The target is a type II toxin-antitoxin system RelE/ParE family toxin from Bacteroidota.

Target sequence: MEVRFRNIYLEKLFQGIEIKKKPLYSEETVIGFKKAIIKIAMADNSVQLRKLKSLHFEALKGNRQGQYSIRVNKKYRLIFTFEQTQIVISEVVMIEELSNHYK

Starting nanobody, numbered sequentially along the chain: EVQLVESGGGLVQAGGSLRLSCVASGIDISDDFVAWYRQPPGNERDWVATIYEDKGLYADSVKGRFTVSRDNAKNTLYLQMNSLEPEDTATYYCWDYDARIWGQGTLVTVSS

Structure prediction before any mutation:
């Protein structure tokens, strides 16, 4: 599936472009983020993406309705939307910040 | 000792082709996320292509011109580069996401 980035920081992080600002994420989280993006991009469609159990695909609720998440690592999830035929990456957030989705 | 060693770089004219190899030793890369990156002179490393489960993913700038593949029996990653442009001039590195190691790089120079 085609992937776009709403967040320029995340786009540069995926491409490996050095960011001169203080890094927001550990090396472990950056690697998990890149692997998650690759898995999304290699999926043929949203049905196939949802079948990847390791990703823990979720439709978000409440004030994030219309957004989706997949696992980056044990602490972080990748937030995205579907726009036409594309996946649009918006955020990488800590699981605790998704309080409206059960905890 | 765990190593990734790139080879196959060189000087080529625009429109030409090269095939890069990355030989892994000390680890088995068969099930890993393995990628090619490149560093143009004076610039940052940029992602080029990734292979996982025999599927390739490509940066927009190389899509349709480059093909990533691997030979699991030889523990080797390949990058076939066709229709080379001067903008493809860079040192090319292989990277294993799971082992978190870089190769030493191989220089590709594309002349106009």
């Amino acid at each position: 599936m085609e992937v776009r980035f709403r967040n320029i920081y995340l786009e540069k992080l995926f491409q490996g472009i050095e960011i001169k600002k203080k890094p927001l994420y550990s090396e472990e989280t950056v690697i998990g983020f890149k692997k998650a993006i690759i898995k999304i991009a290699m999926a043929d469609n949203s049905v196939q993406l949802r079948k990847l159990k390791s990703l823990h695909f979720e439709a978000l609720k409440g004030n994030r309705q219309g957004q989706y998440s997949i696992r980056v690592n044990k602490k972080y999830r990748l937030i995205f939307t579907f726009e036409q035929t594309q996946i649009v990456i918006s955020e990488v957030v800590m699981i605790e910040e998704l309080s409206n989705h059960y905890k | 000792e765990v190593q990734l060693v790139e080879s196959g770089g060189g000087l080529v004219q625009a429109g030409g082709s090269l095939r890069l190899s990355c030989v892994a030793s000390g680890i088995d890369i068969s099930d890993d996320f393995v990628a090619w990156y490149r560093q143009p002179p004076g610039n940052e490393r940029d992602w080029v292509a990734t292979i996982y489960e025999d599927k390739g993913l490509y940066a927009d700038s190389v899509k349709g011109r480059f093909t990533v593949s691997r030979d699991n029996a030889k523990n080797t990653l390949y990058l076939q580069m066709n229709s080379l442009e001067p903008e493809d001039t860079a040192t090319y590195y292989c990277w294993d996401y799971d082992a978190r190691i870089w190769g030493q790089g191989t220089l590709v120079t594309v002349s106009s």

All structures and outcomes here come from computer predictions, and none has been measured in an assay.

## Trial 1: L57Y

L57Y, in the binder's CDR2, is predicted to strengthen the association with the target. The leucine rests against the target's I38 and A41, while the tyrosine keeps A41 and trades I38 for F14. The larger ring may help by reaching another part of this hydrophobic surface. The variant becomes the parent sequence, the best design so far and the base for further changes.

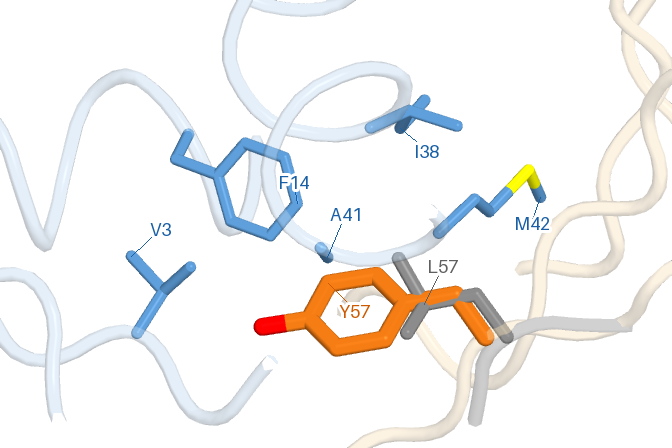
L57Y near the target's F14, I38 and A41, with the old side chain in gray, the new one in orange and target residues in blue. Throughout, dashed lines are the polar contacts of just the one model drawn; the description keeps to bonds found in a majority of the models.

## Trial 2: R100A

For predicted binding, R100A in CDR3 is neutral. The arginine forms a salt bridge with the target's E27 and lies against E28 and I31, whereas alanine only grazes I31. Losing so much at no clear cost suggests that these contacts add little, perhaps because water competes for the charges. The parent sequence keeps R100.

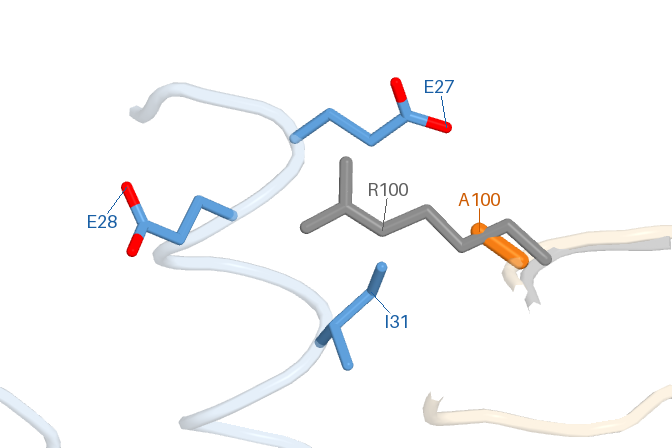
R100A beside the target's E27, E28 and I31.

## Trial 3: Y52N

The binder bearing Y52N in CDR2 is expected to stick to the target far less well than the parent sequence. The tyrosine sits against the target's M42, and with asparagine the model cannot place the binder reliably. A broad ring is a good partner for methionine's sulfur and nonpolar carbons, and a short polar amide is probably a poor substitute. Y52 stays.

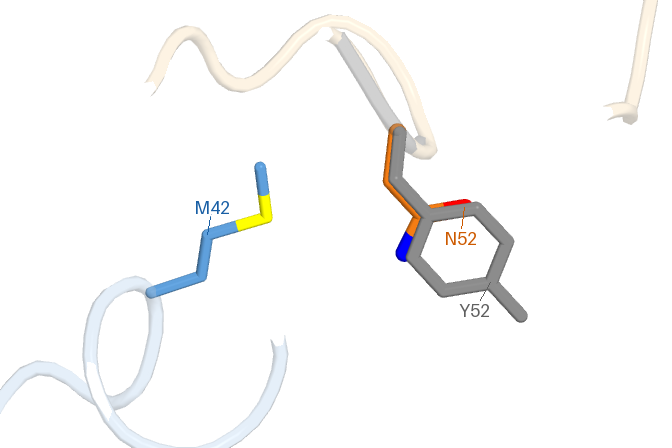
Y52N near the target's M42, with the variant laid onto the parent's pose.

## Trial 4: Y52V and Y57M

Together, Y52V and Y57M in CDR2 give a predicted interface far worse than that of the parent sequence. The binder's Y52 normally touches the target's M42, and its Y57 touches F14 and A41. With both rings gone, no dependable binding arrangement emerges. Valine may be too short to cover M42, but the two changes cannot be judged separately. Neither is kept.

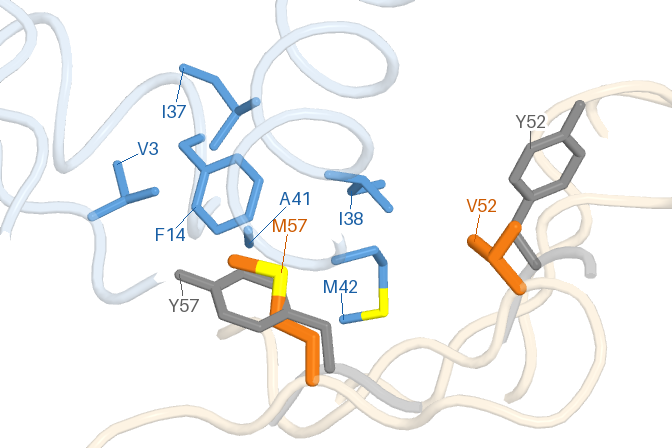
Y52V and Y57M among the target's F14, I38, A41 and M42.

## Trial 5: F33I and Y52T

The computed outcome for F33I in CDR1 with Y52T in CDR2 is a large loss against the parent sequence. The binder's F33 spans the target's K35, I38 and K39, while Y52 covers M42. The variant's position on the target is too uncertain to read contacts from. Both changes replace a flat ring with a smaller, branched side chain, so either could be responsible, and both are dropped.

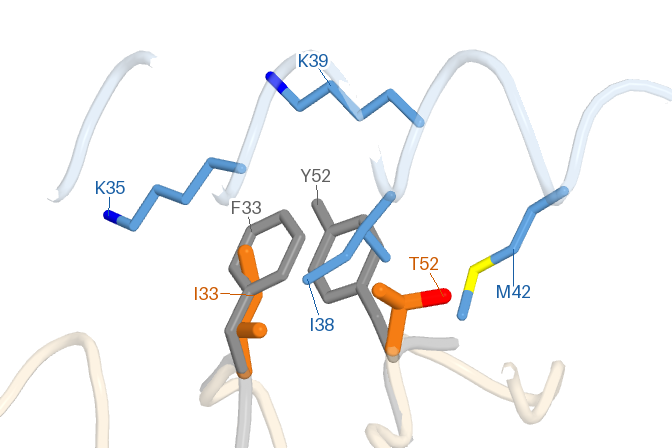
F33I and Y52T near the target's K35, I38, K39 and M42, with the variant laid onto the parent's pose.

## Trial 6: Y97M

The outcome of Y97M in CDR3 is a predicted gain in binding. In the parent sequence, the tyrosine contacts the target's I31 and K34. Methionine instead lies along K34 and K35, whose side chains are nonpolar for much of their length.

Other contacts appear too: the binder's W95 meets the target's I31 and K34, and its K55 forms a salt bridge with the target's D44. A slim, flexible side chain may let the surrounding residues settle more closely. M97 joins the parent sequence.

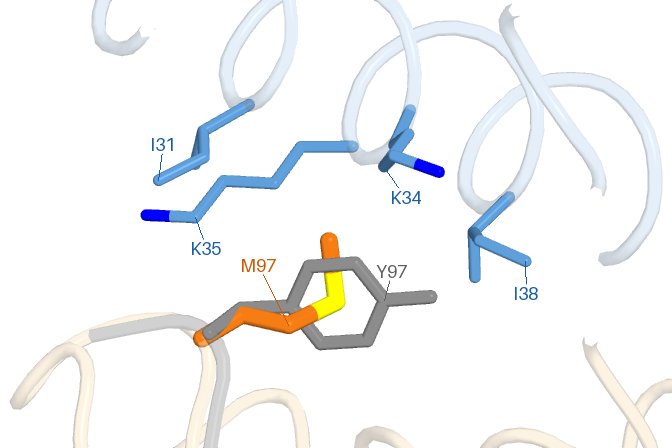
Y97M beside the target's I31, K34, K35 and I38.

## Trial 7: Y57V and A99K

Relative to the parent sequence, Y57V in CDR2 with A99K in CDR3 strengthens the modelled association. The tyrosine at this stage touches the target's F14, I38 and A41. Valine gives up F14, keeps the other two and adds M42, while the binder's framework residue W47 gains contact with the target's I38. Neither alanine nor lysine at binder position 99 makes a lasting contact.

Closer packing around I38 is a plausible explanation, though neither change is tested alone. Position 57 evidently does not require a ring. Both changes are carried forward.

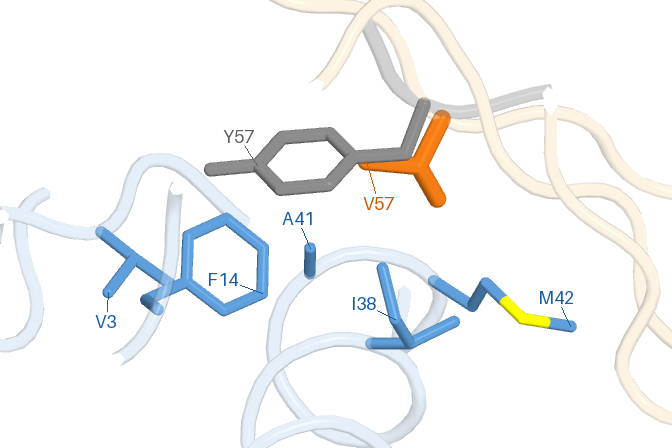
Y57V near the target's F14, I38, A41 and M42.

## Trial 8: V34L

V34L in CDR1 is predicted to be neutral for binding. Neither side chain has a consistent contact with the target, so a little extra hydrophobic bulk probably has no direct effect. Elsewhere, the binder's R45 picks up a contact with the target's I17, with no evident benefit. The parent sequence keeps V34.

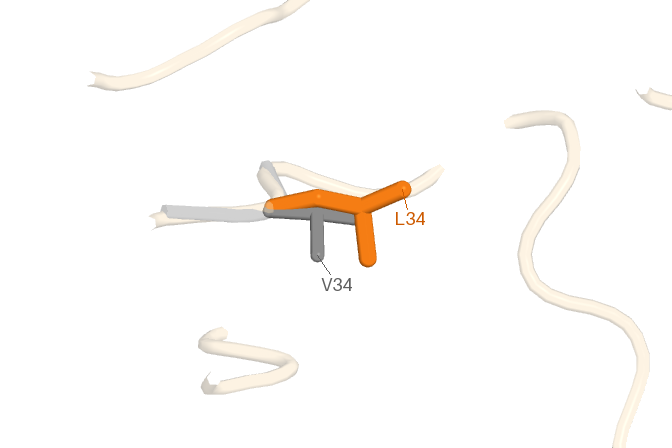
V34L, with no target residue close enough to be drawn.

## Trial 9: M97E

With M97E in CDR3, the binder is predicted to hold the target far more weakly than the parent sequence does. On paper the glutamate looks attractive: it keeps methionine's contacts with the target's K34 and K35, adds I31 and forms a salt bridge with K34. However, the binder's W95 loses its contacts with the target's I31 and K34.

The salt bridge may not repay the cost of pulling a charge out of water and disturbing the nearby packing. M97 stays.

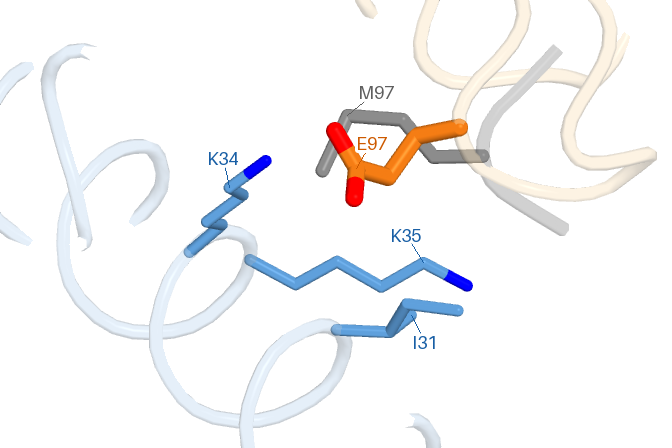
M97E beside the target's I31, K34 and K35.

## Trial 10: R100H

The computed interface for R100H in CDR3 is about as good as that of the parent sequence. Histidine retains contact with the target's I31 but loses E28 and the salt bridge to E27. The binder's R45 also gains contact with the target's I17. As with alanine, the result suggests that this salt bridge is dispensable. The parent sequence is unchanged.

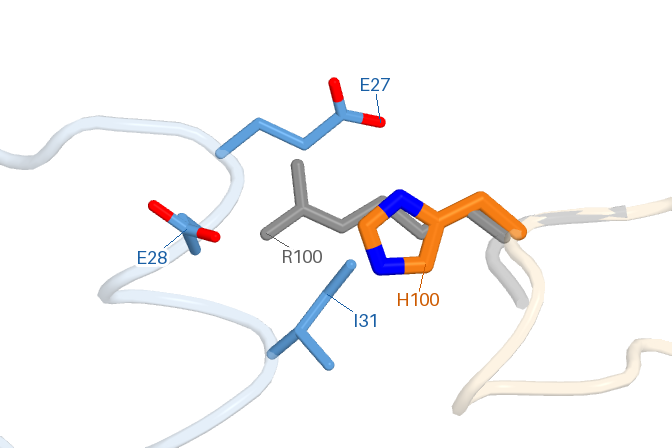
R100H near the target's E27, E28 and I31.

## Trial 11: F33A

Compared with the parent sequence, the predicted outcome for F33A in CDR1 is a loss. Phenylalanine lies across the target's K35, I38 and K39, and alanine holds on to none of them. The ring likely contributes by covering the isoleucine and the carbon chains of the two lysines, which a methyl group is too small to do. F33 is retained.

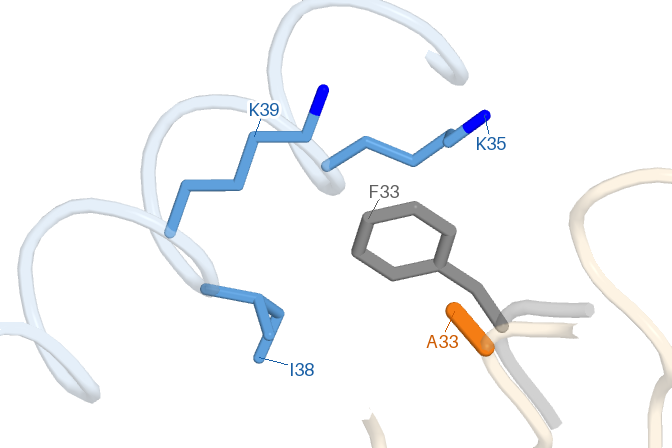
F33A beside the target's K35, I38 and K39.

## Trial 12: F33P and Y52F

F33P in CDR1 with Y52F in CDR2 produces a large loss of predicted binding. Proline gives up phenylalanine's contacts with the target's K35, I38 and K39. The binder's new F52 still touches the target's M42 and adds K39, but its V57 loses M42.

Removing the ring at position 33 probably matters, as it does with alanine, and proline may also strain the backbone. The pair cannot tell us whether position 52 needs its hydroxyl group. Neither change is kept.

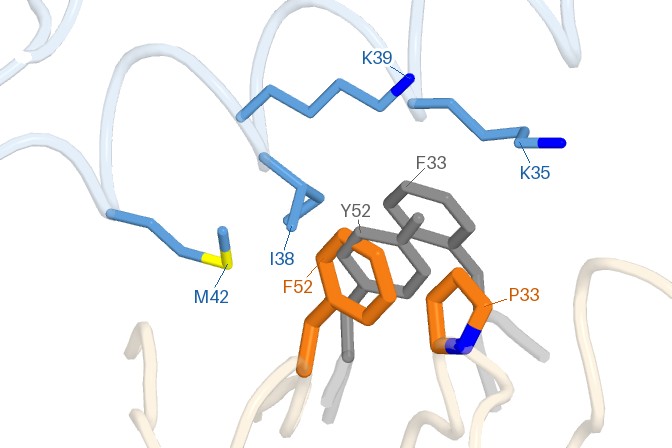
F33P and Y52F near the target's K35, I38, K39 and M42.

## Trial 13: M97F

Relative to the parent sequence, M97F in CDR3 weakens the predicted association. Phenylalanine keeps the contacts with the target's K34 and K35 and adds I38, but its neighbors lose out. The binder's Y37 loses a hydrogen bond to the target's K34, its W95 loses contact with that same lysine, and its W47 comes away from the target's I38.

Together with the tyrosine result, this suggests that a rigid ring here crowds out other useful contacts. The parent sequence keeps M97.

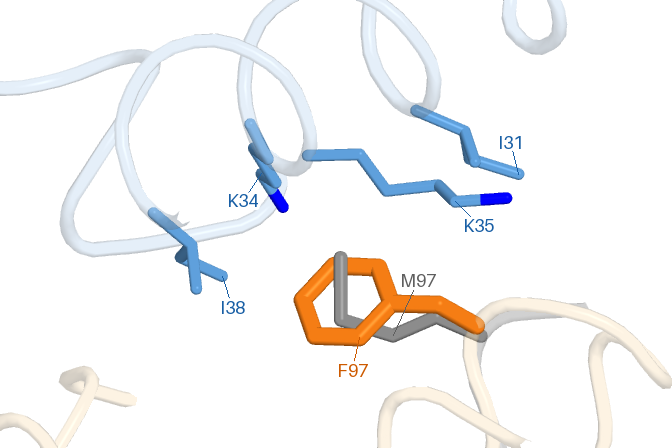
M97F among the target's I31, K34, K35 and I38.

## Trial 14: F33Y

For modelled binding, F33Y in CDR1 is neutral. Tyrosine covers the target's K35, I38 and K39 just as phenylalanine does, although the binder's M97 loses its contact with K35. The ring appears to be the useful part, and the added hydroxyl is tolerated without a clear benefit. F33 stays.

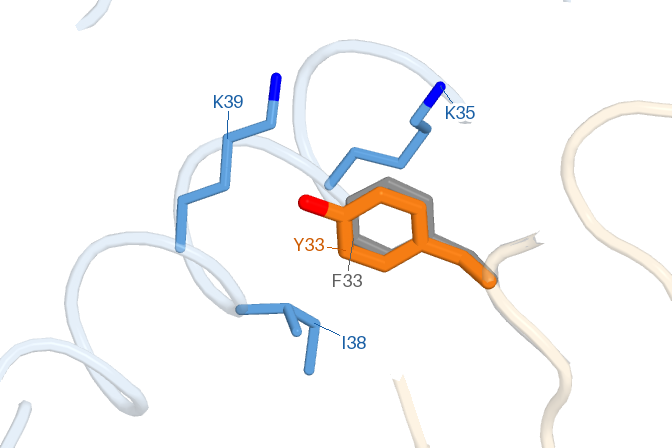
F33Y against the target's K35, I38 and K39.

## Trial 15: K55Q and D98W

The binder bearing K55Q in CDR2 and D98W in CDR3 is expected to stick far less well than the parent sequence. In the parent, the binder's K55 touches the target's M42, and its D98 forms a salt bridge with the target's K35. The variant yields no trustworthy complex. Two charges disappear and a bulky ring arrives at once, so this trial cannot apportion the loss. Both changes are discarded.

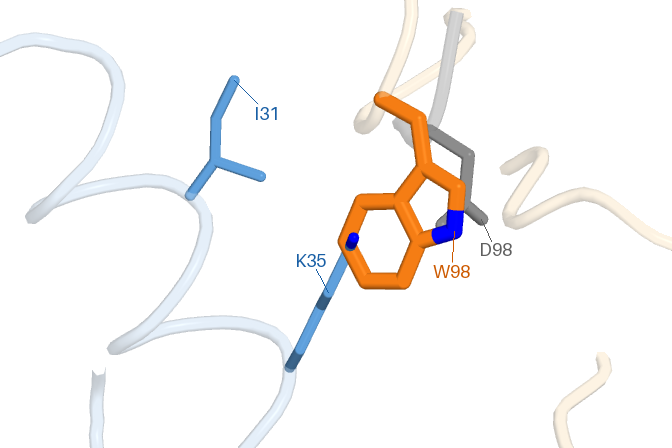
D98W near the target's I31 and K35, with the variant laid onto the parent's pose.

## Trial 16: I51F

I51F in CDR2 gives a predicted interface better than that of the parent sequence. Neither side chain makes a persistent contact with the target, and the only shift noted is that the binder's V57 loses contact with the target's M42. The contacts do not explain the gain, though an indirect effect on the loop's shape is possible. F51 enters the parent sequence.

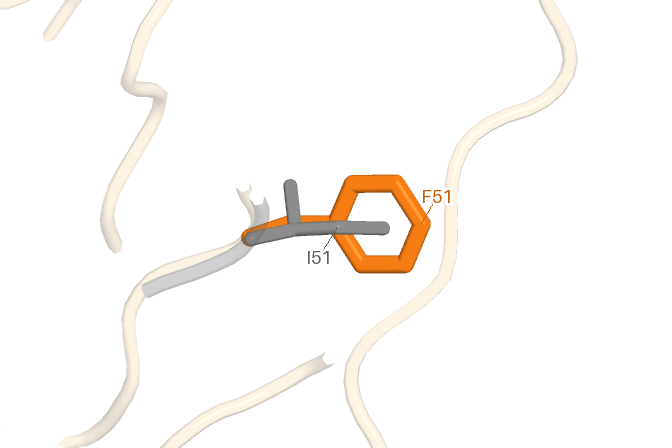
I51F, with no target residue near enough to be drawn.

## Trial 17: D98L

Measured against the parent sequence's prediction, D98L in CDR3 is a large loss. Aspartate pairs with the target's K35, and with leucine the model no longer settles on a convincing complex. Leucine is similarly branched but uncharged, so the missing salt bridge is a likely cause. D98 stays.

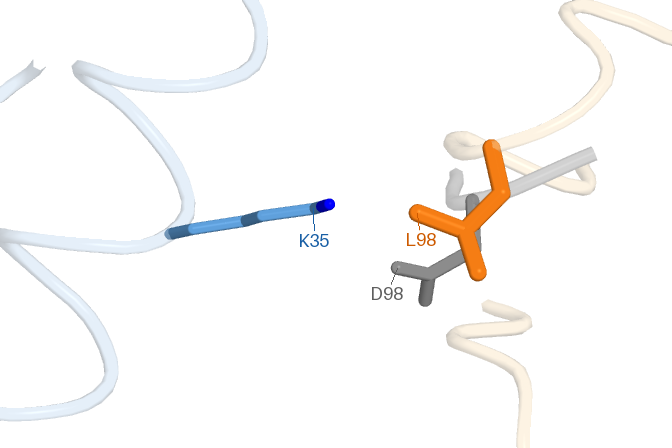
D98L near the target's K35, with the variant laid onto the parent's pose.

## Trial 18: D98P

The outcome of D98P in CDR3 is a large loss of predicted binding. Proline cannot reproduce the salt bridge to the target's K35, and the binder's placement again becomes uncertain. Proline also restricts the backbone, but what it shares with leucine and tryptophan is the lack of a negative charge, which points to that charge as important. The change is not kept.

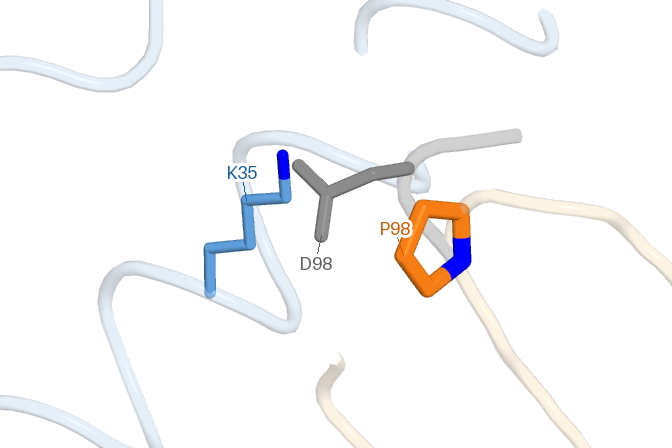
D98P beside the target's K35.

## The best design and what the target wants

The best design comes from trial 16 and differs from the start by I51F, L57V, Y97M and A99K. Its interface is modelled with confidence, and its predicted binding is far better than that of the starting nanobody.

Final sequence: EVQLVESGGGLVQAGGSLRLSCVASGIDISDDFVAWYRQPPGNERDWVATFYEDKGVYADSVKGRFTVSRDNAKNTLYLQMNSLEPEDTATYYCWDMDKRIWGQGTLVTVSS

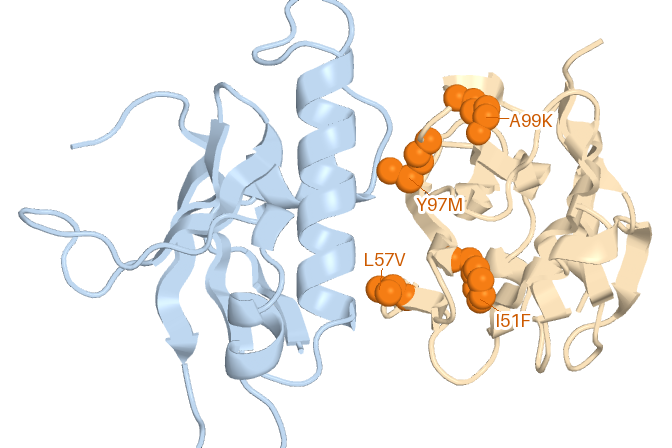
The final complex, with the target in pale blue, the binder in pale orange and the side chains that differ from the start as orange spheres.

The predictions favor a binder that covers the target's helical surface from I31 to M42 with mostly nonpolar side chains. Binder position 33 does well with an aromatic ring, phenylalanine or tyrosine, over the target's K35, I38 and K39. Position 52 is best left as tyrosine against the target's M42, although only asparagine is tested there on its own. Position 97 favors flexible, uncharged methionine along the target's K34 and K35, and position 98 favors aspartate paired with K35.

Around this core, binder position 57 accepts tyrosine or valine near the target's I38 and A41, and phenylalanine at 51 helps for reasons the contacts leave open. The binder's framework takes part as well, with Y37 hydrogen bonding to the target's K34 and W47 meeting F14, Q15 and I38, though neither is varied. Binder position 100 is tolerant despite its salt bridge.

The predictions argue against shrinking the rings at binder positions 33 and 52, removing the charge at 98, or placing glutamate or an aromatic ring at 97. They also favor judging each new contact by what happens around it, since at position 97 an added contact can come at the expense of the neighbors' packing.